An antibody Fv against bacterial polyribonucleotide nucleotidyltransferase

A loop glutamate, flanked by an aspartate and a leucine, marks this site on bacterial polyribonucleotide nucleotidyltransferase. Nearby lie hydrophobic strand residues and a helix ending around a lysine. The structures here are models, and every verdict on binding is a prediction from them, not a measurement.

The target: MDFGACVEILPGTEGLLHISQIAEERIANVTDVLKEGDELAVKVIEVDKTGRIRLSRKEVLIAQKAAKS

The starting Fv: VH: QVQLLESGGKLVKPGGSLRLSCAASGFTFSSYSMIWIRQAPGKGLEWISYIRYDGGKKIYADSLMGRFTISRDNAKNSLYLQMNSLRTEDTAVYYCARRDPVTVSGDSSSGAYQHWGQGTLVTVSS VL: DIVMTQSPLSLPVTPGEPASISCRSSQSLENSNEITYLEWYLQKPGQSPQLLIYLLAIRASGVPDRFSGSGSGTDFTLKISRVEAEDAGVYYCMQSLQAPNTFGGGTKVEIK

The predicted pose of the binder on its target:
Amino acid sequence: MDFGACVEILPGTEGLLHISQIAEERIANVTDVLKEGDELAVKVIEVDKTGRIRLSRKEVLIAQKAAKS
Amino acid sequence: QVQLLESGGKLVKPGGSLRLSCAASGFTFSSYSMIWIRQAPGKGLEWISYIRYDGGKKIYADSLMGRFTISRDNAKNSLYLQMNSLRTEDTAVYYCARRDPVTVSGDSSSGAYQHWGQGTLVTVSS
Amino acid sequence: DIVMTQSPLSLPVTPGEPASISCRSSQSLENSNEITYLEWYLQKPGQSPQLLIYLLAIRASGVPDRFSGSGSGTDFTLKISRVEAEDAGVYYCMQSLQAPNTFGGGTKVEIK
């Protein structure tokens, strides 16, 4: 997908990992960074009023980096 | 609201058997892997067993020495722990917990345990 | 199995003062993506454990920002910037890198 990845977080349940939430740096294409089957540490940042789950890998990376300094 | 409720803990003699139950509600039980964790009186927490959401994968702590069996019945929203050949060192409060994924991918077992039952006390004494 | 060691065993604290709890692992808790898999739990007297921090530094929902996690490699710290009476209980670190997940021995925080 051009705007992000739909990621199955549980059987039958998907979350959206928006392209802006994949990494700290800007990325041009989702497939340049993400491959099918990759292990990705993510945080749920929002469940919208339609029940869609929004994910962030960027927030995990930021938190991890800050906690190591 | 997620609820987990353990039951079946009681006093048993060494060498005996006991089955614990964990009733789940407030979430799609068949979508979540489940964990048993125990705590001996006055002691710390010990992870003891895992079962995948479909029942197709089970993991046990080596300290159990094959004496316990984890199972689930997704139609009844229930998790079970069958304990055999009980020993005094098995005396503990037994908690069930839901695995909340922190990693997305088909093979990750990593997770956090945000939801726990209240625990059920098993006492193994002669 | 990864061994988790906590210190101190007991930590008396005056309300309003900071507290710091140490956790050490027998091997690195980083995976191949350099993500550290460490959690912190609080067990208040008479209660089940509650999740405070996951993935080294991310606070669970509803956990006040006075709780922070830090560390790298095999050495980890939970800090409470200003301890409140409700923070009393036993704190446990846990590694979630591999099964079986393993807990530290606990640190009892007492409010003086």

Numbering is sequential along each chain. Antibody residues carry HC or LC, for heavy or light chain, and all others are the target's. CDR-H3 runs along target E39 to V42, making backbone hydrogen bonds with L40 and V42, while CDR-H1 and CDR-H2 cover L10 and P11. The LC lies against the helix from V60 to K68. Each mutant is made from, and compared with, the best design so far, called the template.

The first mutant pairs HC Y32W, at a CDR-H1 ring resting on L10, with LC I58S, at a CDR-L2 residue lying against K43 and V60. The pair is predicted to be harmful. No reliable pose emerges, so lost hydrophobic cover on V60 or crowding at L10 can only be guesses.

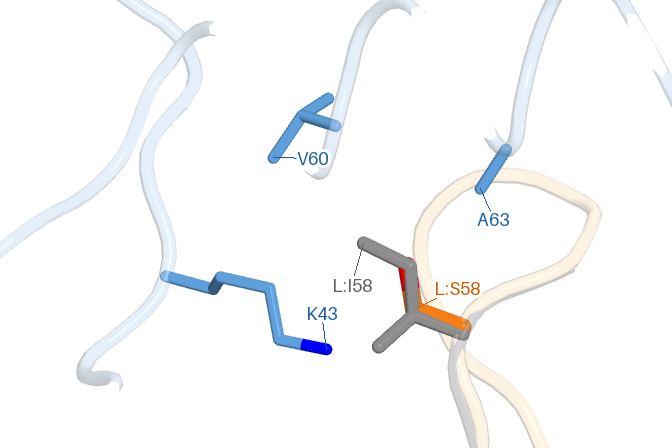
LC I58S beside target K43, V60 and A63, with the old side chain gray, the new one orange and the target blue. These views use one predicted model apiece and draw its polar contacts as dashes; the text goes by what most predictions agree on, which may be fewer bonds.

HC S108 in CDR-H3 hydrogen bonds to E39, and LC L56 in CDR-L2 sits against Q64, A67 and K68. With HC S108R and LC L56F, the mutant roughly matches the template in silico and is not kept. Arginine near a glutamate is chemically sensible, but the docking is too uncertain to show a salt bridge.

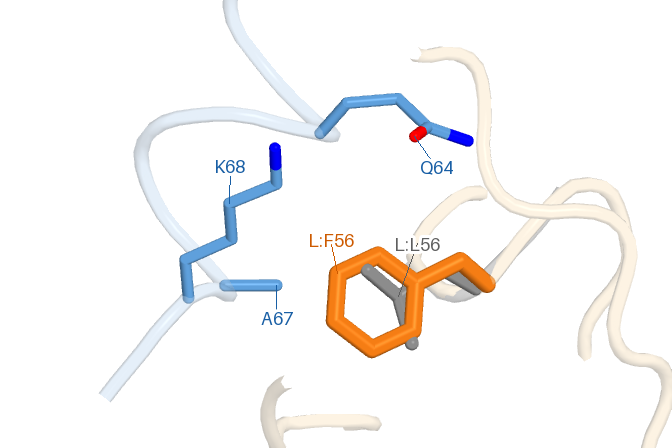
LC L56F with target Q64, A67 and K68.

Next come HC S110N, where CDR-H3 grazes E39, LC Y54N, where the framework brushes K43, and LC A57K, where CDR-L2 meets A63. This mutant underperforms in silico and has no dependable pose. A long lysine may fit poorly against a helix bearing lysines of its own, though any of the swaps could be responsible.

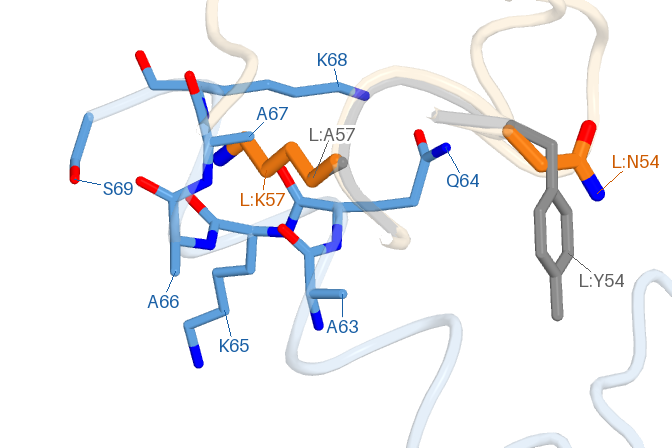
LC A57K and LC Y54N laid onto the template's pose, with target A63 through S69.

HC S31T enlarges a residue at the fringe of L10 and P11, and HC T103I removes the hydroxyl from one lying on E39 and L40. Together they are predicted to be harmless, with no gain to carry forward. Both are modest changes in size, but their contacts remain unresolved.

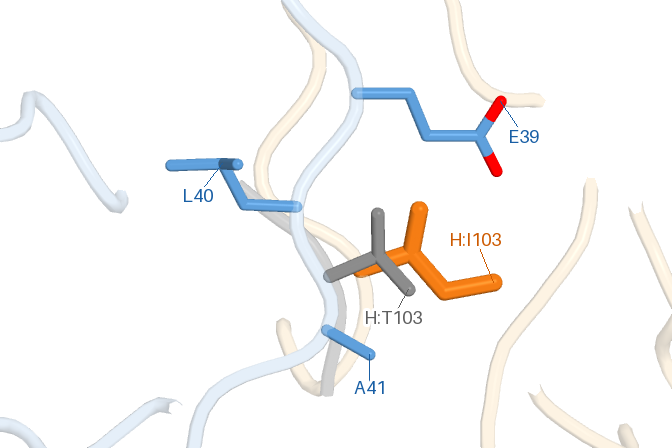
HC T103I alongside target E39, L40 and A41.

HC T103W puts a large ring on the same E39 and L40 surface. It comes with LC L55D, at a leucine that covers V60 and hydrogen bonds to Q64 through its backbone. The combination is predicted to be harmful. Without a trustworthy pose, I can only suspect the ring's bulk or the cost of placing a charge against V60.

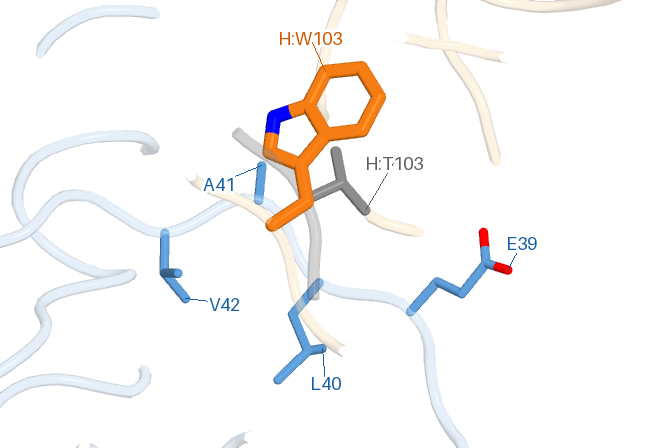
HC T103W with target E39 through V42.

HC Y32R and HC Y53L replace the tyrosines over L10 and P11. In silico the mutant is about level with the template, which stays. Both newcomers have aliphatic carbons that could stand in for a ring, but the model cannot place them with confidence.

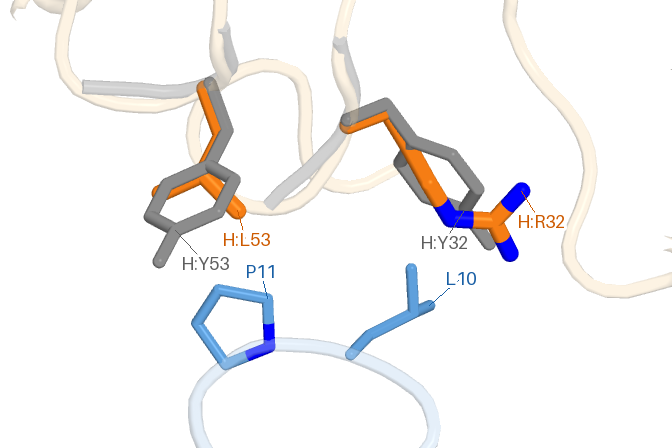
HC Y32R and HC Y53L laid onto the template's pose, near target L10 and P11.

HC T103V, HC S108E and HC S110E all change residues next to E39, which they respectively lie against, hydrogen bond to and graze. The set is predicted to be neutral and is dropped. One might expect repulsion from the added acids, and the uncertain pose does not explain why no penalty appears.

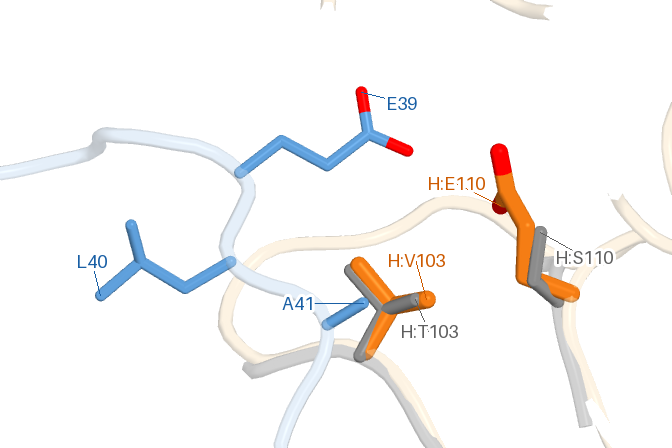
HC T103V and HC S110E near target E39, L40 and A41.

Another mutant combines HC S31K, at the edge of L10 and P11, HC V102I, whose backbone pairs with V42, and HC S110R, just within reach of E39. It outperforms the template in silico and replaces it. HC K31 now lies on P11 and hydrogen bonds to T13, HC I102 keeps the backbone pairing, and HC R110 forms a salt bridge with E39. HC T103 and LC L55 also reach A41, while LC I35 leaves Q64. The long basic side chains probably help by reaching partners that serine cannot, though the credit is shared.

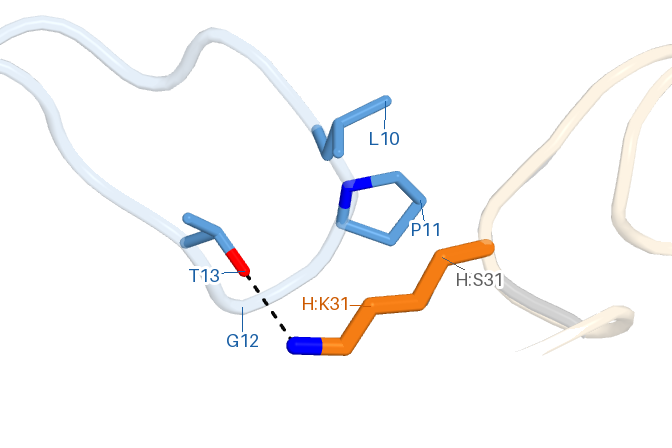
HC S31K with target L10 through T13.

HC V104 sits among V7, I9, L40 and V42, its backbone bonded to L40, and LC N33 in CDR-L1 now only skims E39. The swaps HC V104A and LC N33K are predicted to be helpful, and both enter the template. The alanine keeps V7, V42 and the backbone bond, the lysine makes a salt bridge with D38, and HC S105 gains a backbone hydrogen bond with E8. The smaller side chain may let the loop settle against that strand, but the new charge pair could equally account for the gain.

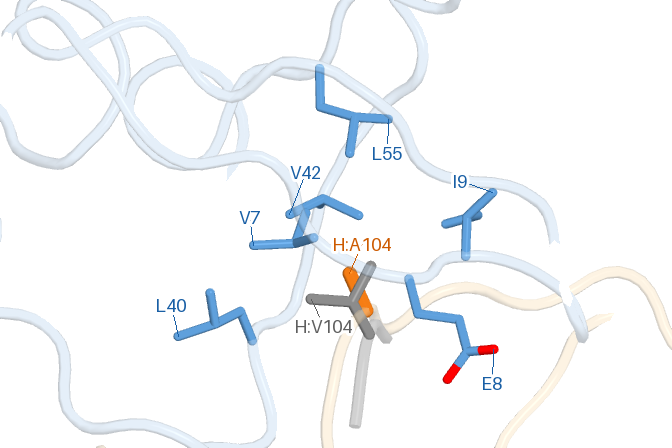
HC V104A among target V7, E8, I9, L40 and V42.

HC Y53K changes the ring on P11, HC I102V restores the valine opposite V42, and HC R110I replaces the arginine paired with E39. This mutant underperforms by a wide margin in silico. P11 is still touched and V42 still bonded, but HC I110 hardly reaches E39, HC P101 loses L10, and the backbone bond to E8 goes. The missing salt bridge is a likely contributor.

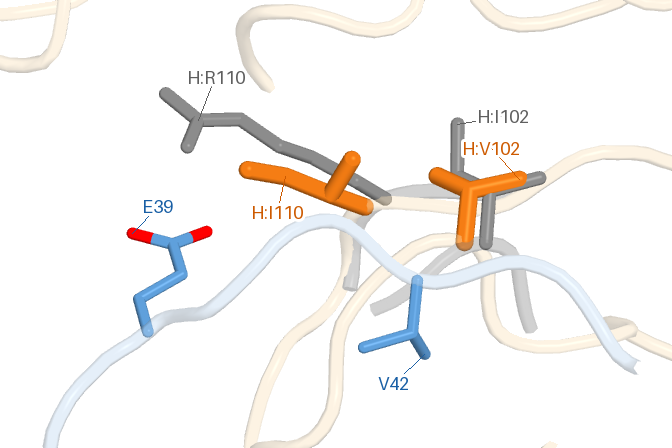
HC I102V and HC R110I with target E39 and V42.

HC P101I, HC A104Y and LC I35F alter residues that rest, in turn, on I9 and L10, on V7 and V42, and on A41. They are predicted to be very harmful, and no credible pose is found. Tyrosine may be too large for a spot where the backbone must stay close to L40, although the loop also loses a stiffening proline.

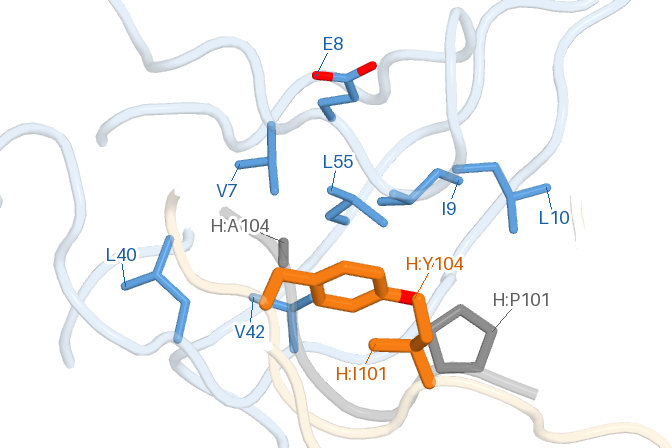
HC A104Y and HC P101I with target V7 through L10, L40 and V42.

HC A104L offers a leucine to V7 and V42, alongside HC R110Y at the E39 salt bridge and LC I35Q over A41. In silico the mutant badly underperforms, again without a settled pose. Crowding, loss of the positive charge and a polar group on a nonpolar patch are all plausible causes.

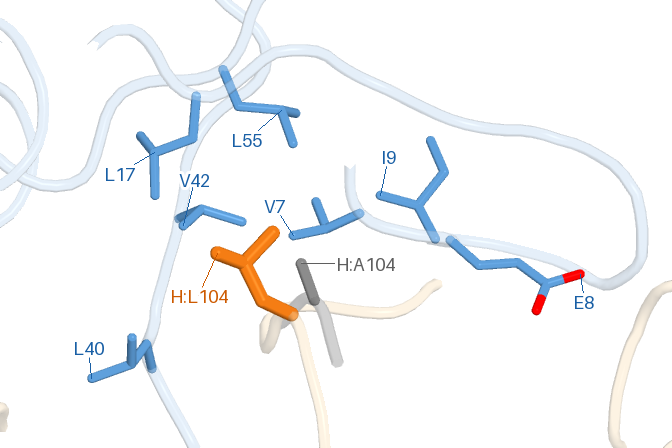
HC A104L among target V7, I9, L17, L40 and V42.

On the helix side, LC E34 hydrogen bonds to K68 through its backbone, and LC L56 spans Q64, A67 and K68. Swapping in LC E34Y and LC L56S is predicted to be harmful. The tyrosine only brushes Q64 and K68, and the serine scarcely reaches Q64. Serine seems too short to cover the helix, and removing an acid near K68 may add to the loss.

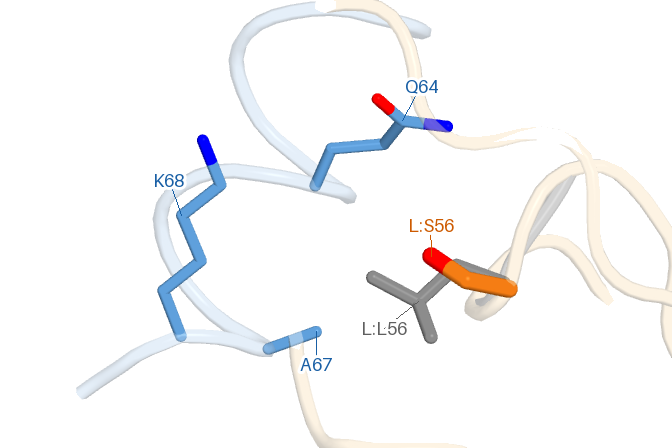
LC L56S facing target Q64, A67 and K68.

HC P101I, over I9 and L10, is now combined with HC A104I, over V7 and V42, and LC L56Q, on the helix. The mutant underperforms in silico. HC I101 retains L10 and HC I104 keeps the alanine's contacts, so a larger residue can fit there. However, the backbone bonds to E8 and K68 disappear, and LC Q56 makes only glancing contact. Both the strand and the helix appear less well held.

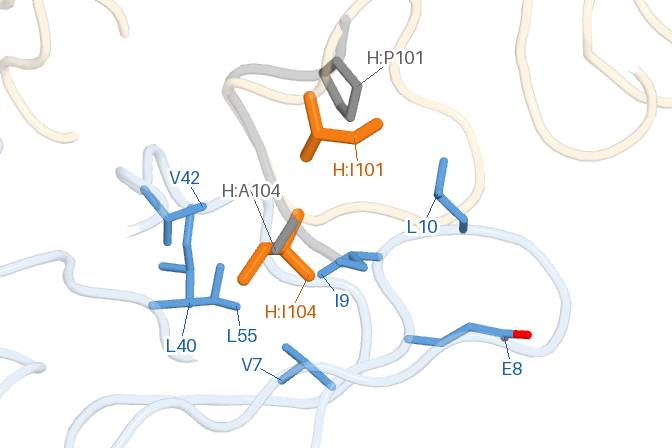
HC A104I and HC P101I with target V7 through L10, L40 and V42.

HC Y32N shrinks the ring on L10, HC G106V adds a side chain where CDR-H3 skirts G37 and D38, and LC L56I reshapes the leucine on Q64, A67 and K68. The trio is predicted to be strongly harmful. HC V106 lies against E8 through P11, suggesting a rearranged loop, while HC N32 nearly loses L10 and LC I56 keeps only Q64. The backbone bonds to E8 and K68 are gone, and the valine's new contacts apparently do not compensate.

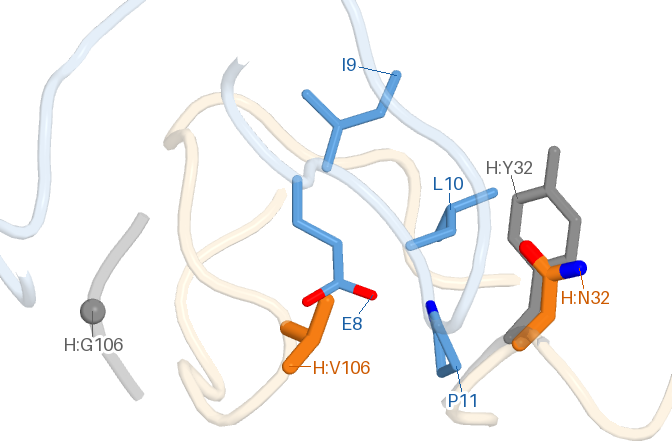
HC G106V and HC Y32N near target E8 through P11, with the template laid onto the mutant's pose.

HC Y53F removes the hydroxyl from the ring on P11, and HC S105R lengthens the residue whose backbone pairs with E8. This mutant greatly outperforms the template in silico and takes its place. The phenylalanine stays on P11. The arginine keeps the E8 bond, lies along V7, G37 and D38, and hydrogen bonds to the backbone of K35, although HC A104 gives up V42 and HC S108 lets go of E39. Arginine's reach across this acidic region is the likelier source of the gain, but neither swap is tested alone.

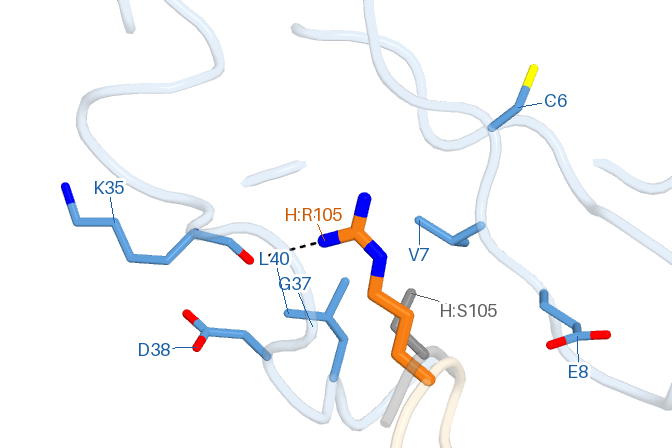
HC S105R with target V7, E8, K35, G37 and D38.

That mutant is the best of the run, with a confidently modeled interface and predicted binding far better than the starting Fv's. It carries HC S31K, HC Y53F, HC V102I, HC V104A, HC S105R, HC S110R and LC N33K.

Its sequence: VH: QVQLLESGGKLVKPGGSLRLSCAASGFTFSKYSMIWIRQAPGKGLEWISYIRFDGGKKIYADSLMGRFTISRDNAKNSLYLQMNSLRTEDTAVYYCARRDPITARGDSSRGAYQHWGQGTLVTVSS VL: DIVMTQSPLSLPVTPGEPASISCRSSQSLENSKEITYLEWYLQKPGQSPQLLIYLLAIRASGVPDRFSGSGSGTDFTLKISRVEAEDAGVYYCMQSLQAPNTFGGGTKVEIK

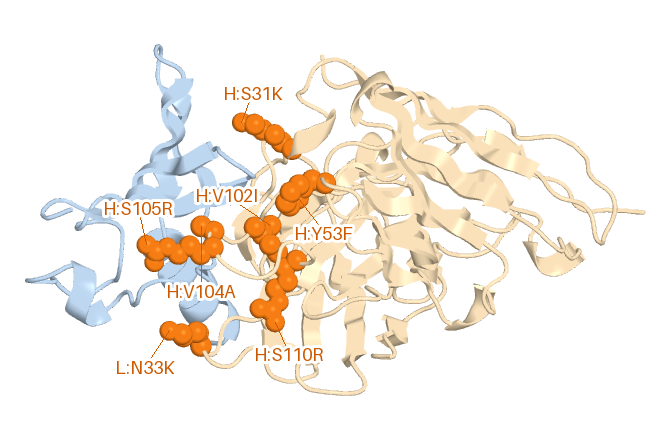
The final complex, with the target pale blue, the Fv pale orange and side chains that differ from the start as orange spheres.

For this target, the predictions favor a CDR-H3 whose backbone pairs with V42, L40 and E8 through HC 102, HC 104 and HC 105, surrounded by long basic side chains. These are arginine at HC 110 for E39, lysine at LC 33 for D38, arginine at HC 105 reaching the K35 backbone, and lysine at HC 31 for T13. The favored design has alanine at HC 104 and keeps proline at HC 101, glycine at HC 106 and rings at HC 32 and HC 53 over L10 and P11, though those rings are not shown to be essential. On the LC, it keeps hydrophobic residues at LC 35 and LC 55 to LC 58 against A41 and the helix, with LC E30 paired to K68.

The predictions argue against bulk at HC 104, giving up the arginine at HC 110, and polar replacements on the helix-facing side of CDR-L2. Because every mutant combines swaps, each of these preferences is an inference about its position.